User: How can a nanobody grip a site that mixes greasy side chains, acidic groups and exposed backbone? The target is a PspA-associated domain-containing protein.

Target: MIVRIFGDQQYRLDDDRHGPLNELDDAVVTAVERGDQAGYRERFDALLAFVRSNGTPLADDELIGSDVLLPPDDLTFDEAGREFNGEGLVPDPADA

Starting nanobody: DVQLVESGGGLVNPGGSLRLSCAASGRTSSTDVYGWFRQAPGKEREFVVAIGRELRFHDAVSLEGRFTISRDNAKNTVYLQINSLRPEDTAVYYCASQARKKVLLLITPEGYAYWGQGTLVTVSS

Advisor: It has to cover the hydrophobic surface while giving partners to the polar groups it takes out of water. All structures and outcomes here are computed, with nothing measured experimentally.

User: What happens in the first trial, with R53→N and L55→D in CDR2?

Advisor: The modelled interface deteriorates. N53 keeps the arginine's backbone hydrogen bond to target E83, but D55 loses the leucine's hold on that residue, perhaps through charge repulsion. Binder D59 also loses its bonds to target R4 and S66. The starting design stays the baseline.

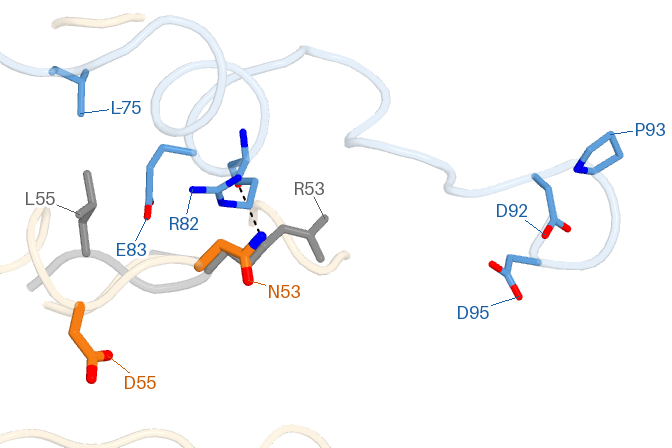
R53→N and L55→D near target R82 and E83, with old side chains gray, new ones orange and target residues blue. In every panel, a dashed line is a polar contact in that particular model; the text counts only contacts that most of the models share.

User: And F57→W in CDR2 with L104→S in CDR3?

Advisor: This variant is predicted to bind more weakly. W57 gains contact with target L69 and L70, but the pose shifts. Binder L104 lay against target L21, D25, V68 and L70, whereas serine only hydrogen-bonds to D25, probably leaving that hydrophobic patch poorly covered.

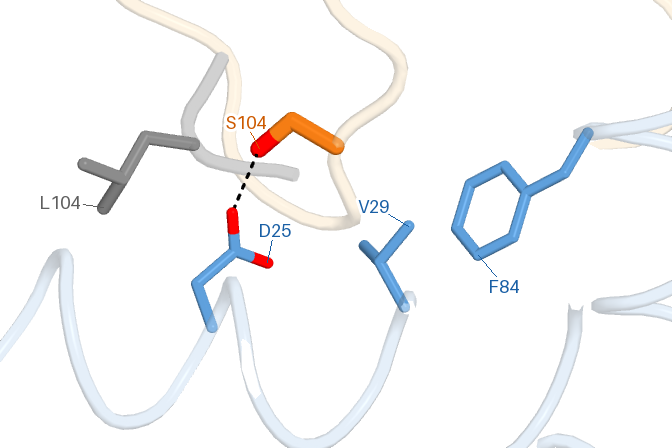
L104→S near target D25, V29 and F84, with the old binder overlaid on the new pose.

User: What about L55→D with R100→Y in CDR3?

Advisor: The pair is predicted to diminish binding sharply. The original side chains meet target E83 and F84, respectively. The variant cannot be placed reliably, so its contacts are unknown.

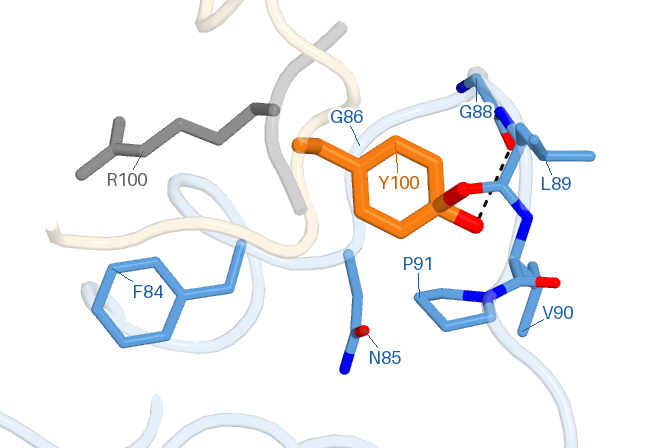
R100→Y beside target F84, N85 and L89.

User: How does L55→Q fare with L105→R in CDR3?

Advisor: A much weaker binder is expected, with no dependable pose. In the baseline, L105 pairs its backbone with that of target L69. Arginine could make the same bond, so the trouble may lie in its charge or in the loss of binder L55.

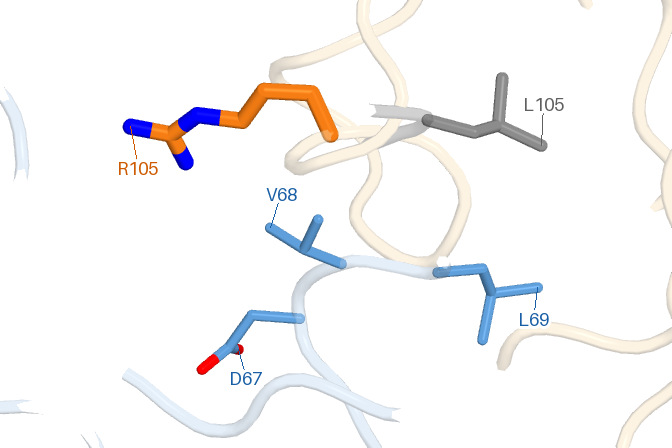
L105→R overlaid on the baseline pose, near target D67, V68 and L69.

User: Suppose CDR2 takes E54→D and CDR3 takes V103→Y?

Advisor: The modelled interface deteriorates severely, and no clear arrangement emerges. Binder V103 nestles among target V28, F44, L47, P71 and F84, where tyrosine may be too large. Shortening binder E54 could also strain its salt bridge to target R82.

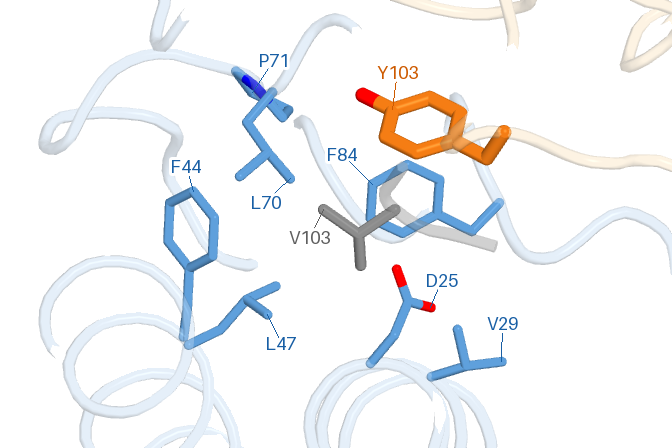
V103→Y overlaid on the baseline pose, among target F44, P71 and F84.

User: What do F57→I and I107→L do?

Advisor: Together they are predicted to be harmful. In CDR3, L107 keeps the isoleucine's contacts with target S66, D67 and L69 and adds V68, while binder I57 meets target L69 more fully than phenylalanine did. These contacts don't explain the decline.

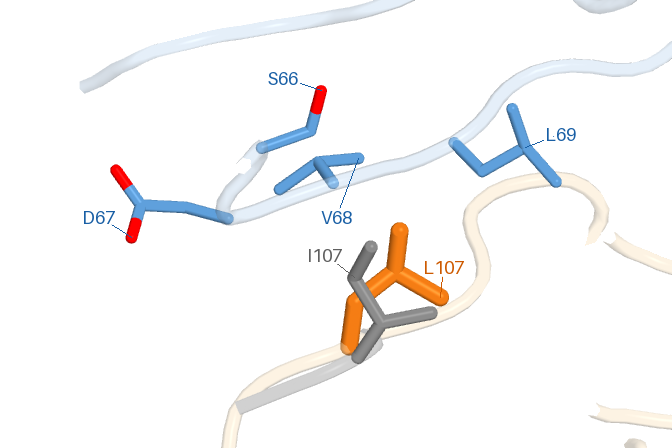
I107→L along target S66, D67, V68 and L69.

User: And L104→Y with L105→S?

Advisor: Binding is predicted to be far weaker, and the pose is uncertain. These leucines hold CDR3 along the target strand from V68 to L70. Tyrosine may fit badly there, and serine offers little hydrophobic surface.

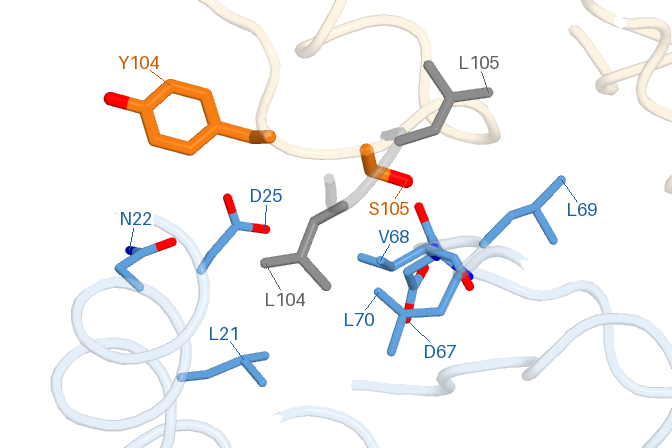
L104→Y and L105→S overlaid on the baseline pose, near target L21, V68 and L69.

User: What comes of S30→Q in CDR1 with F57→V?

Advisor: They are predicted to be very harmful, leaving no trustworthy pose. Binder S30 has no lasting contact and F57 only grazes target L69, so the old contacts offer little explanation.

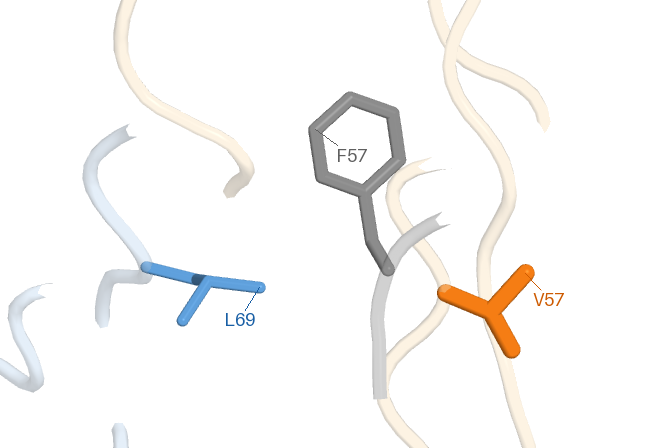
F57→V beside target L69.

User: How about two tyrosines in CDR2, R53→Y and D59→Y?

Advisor: This is expected to be a far weaker binder, and its placement is unresolved. Binder R53 originally meets target R82 and E83, while D59 forms a salt bridge with target R4 and hydrogen bonds with S66. Tyrosine cannot replace that negative charge, which may contribute.

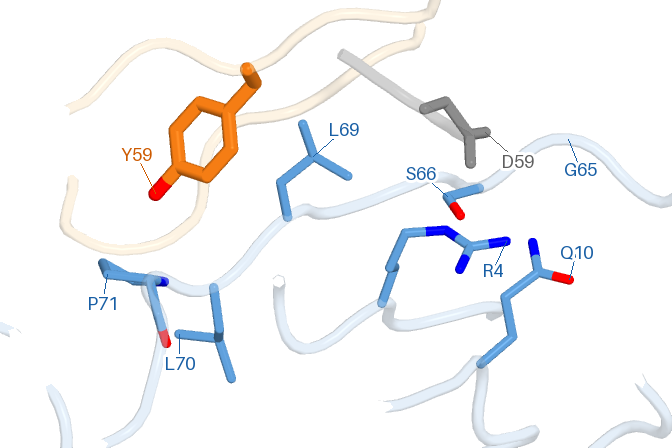
D59→Y overlaid on the baseline pose, near target R4, Q10 and S66.

User: What follows from L55→E and L104→Q?

Advisor: The mutations are predicted to diminish binding greatly, with no settled pose. Glutamate would bring like charge toward target E83, and glutamine would put a polar amide against target L21, V68 and L70. Either could be costly.

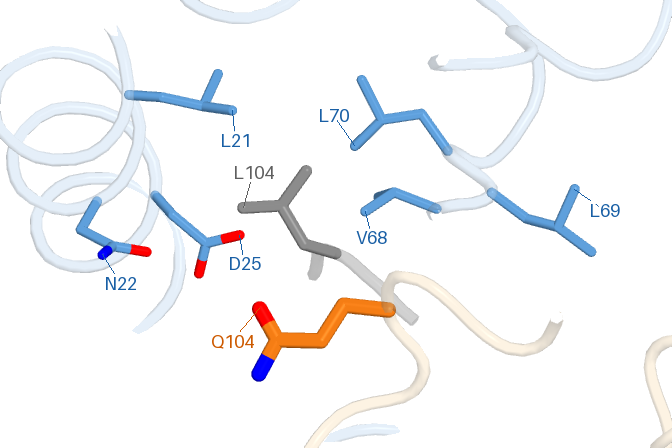
L104→Q overlaid on the baseline pose, near target L21, V68 and L70.

User: And G52→Q with R53→Q, both in CDR2?

Advisor: The nanobody is predicted to bind more weakly. Q52 hydrogen-bonds to the backbone of target E83, a residue glycine hardly reached, and Q53 trades the arginine's packing against target R82 for a bond to its backbone. Contacts also grow elsewhere, so the cause is unclear.

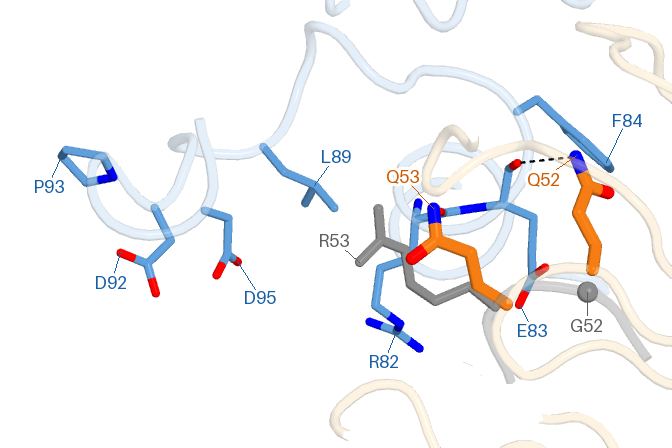
G52→Q and R53→Q near target R82, E83 and F84.

User: What about aromatics in CDR3, L104→F and L105→W?

Advisor: The modelled interface deteriorates badly. Both keep the leucines' contacts, with F104 also reaching target N22 and W105 leaning on target L69. However, binder D59 loses its salt bridge to target R4. The rings may be too bulky for the nanobody to seat well.

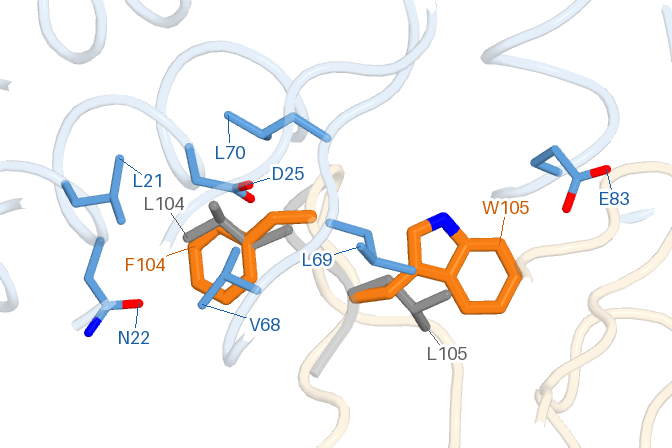
L104→F and L105→W near target L21, N22 and L69.

User: How do H58→F in CDR2 and K102→G in CDR3 fare?

Advisor: They are predicted to boost binding, and this becomes the baseline. F58 rests against target F6, which histidine only brushed. G102 gives up the lysine's salt bridge to target D26, and binder V103 loses some packing, but binder R100 gains a salt bridge to target E83. The aromatic contact or a more pliable CDR3 could be responsible; the trial doesn't separate them.

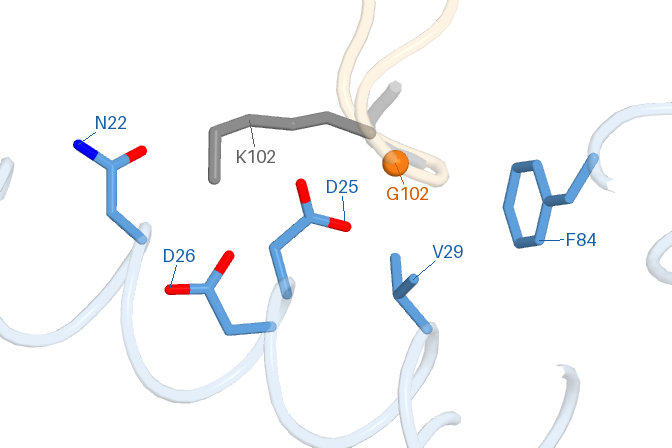
K102→G near target D25, D26, V29 and F84.

User: From there, what about T28→W in CDR1 with D59→P?

Advisor: A weaker binder is expected. Binder position 28 makes no steady contact before or after. Proline removes the aspartate's links to target R4 and S66, the likelier cause, and binder R100 loses its new salt bridge.

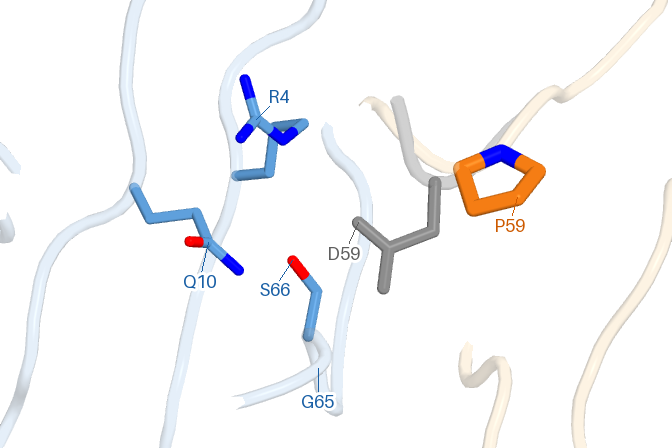
D59→P near target R4, Q10, G65 and S66.

User: And S29→H in CDR1 with L105→K?

Advisor: This pair is predicted to be severely harmful, and no reliable pose remains. Binder S29 has no stable partner, so suspicion falls on placing a charge beside target L69, where the leucine made its backbone bond.

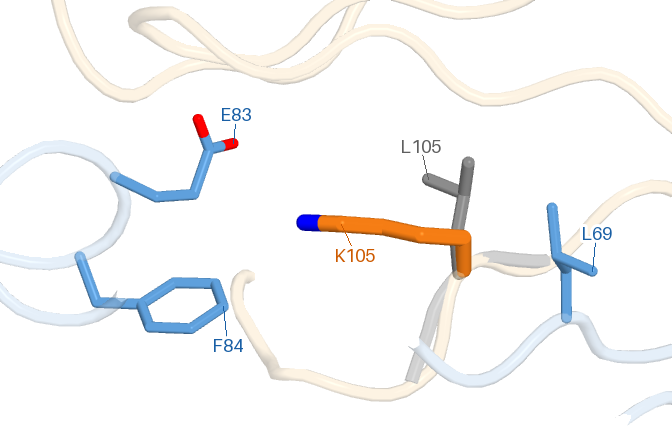
L105→K near target L69, E83 and F84.

User: What happens with R56→T in CDR2 and V103→L?

Advisor: The modelled interface improves, and both mutations are kept. T56 skims target F6, where arginine had no steady contact. L103 retains the valine's backbone bond to target D25 and its contacts with F44, P71 and F84, and also reaches V28. Leucine plausibly fills this hollow better without tyrosine's bulk, though its effect isn't isolated.

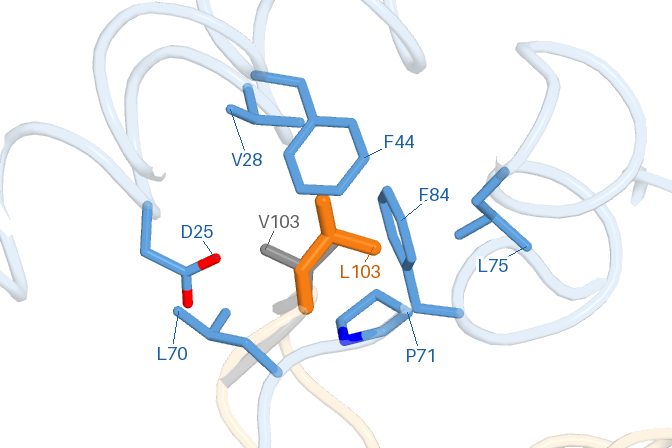
V103→L among target V28, F44, P71 and F84.

User: Which design comes out best overall?

Advisor: The one carrying R56→T, H58→F, K102→G and V103→L, which is predicted to bind more tightly than the start.

Final nanobody: DVQLVESGGGLVNPGGSLRLSCAASGRTSSTDVYGWFRQAPGKEREFVVAIGRELTFFDAVSLEGRFTISRDNAKNTVYLQINSLRPEDTAVYYCASQARKGLLLLITPEGYAYWGQGTLVTVSS

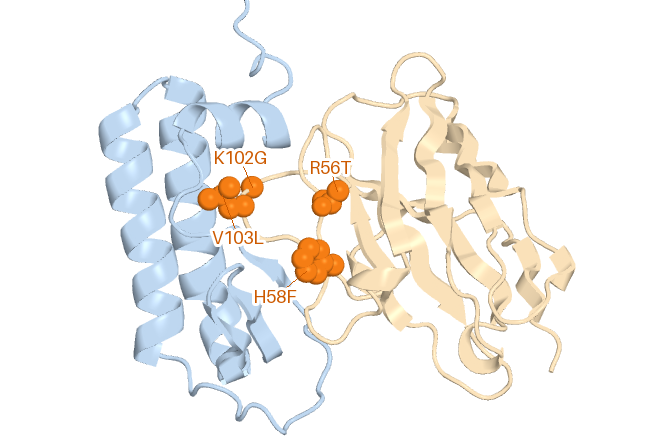
The whole final complex, with the target pale blue, the binder pale orange and side chains that differ from the start as orange spheres.

User: So what does this target want from a binder?

Advisor: The predictions favor an aliphatic CDR3: L103 in the hollow by target F44 and F84, L104 against target L21, V68 and L70, and L105 and I107 pairing backbones with target L69 and D67. In CDR2, they favor acids at 54 and 59, facing target R82 and R4, and leucine at 55 beside target E83. Phenylalanine at 58 with glycine at 102 is also preferred.

They disfavor aromatic or polar replacements at binder positions 103 to 105, polar or acidic ones at 55, and losing D59. Because the mutations come in pairs, these preferences remain inferences.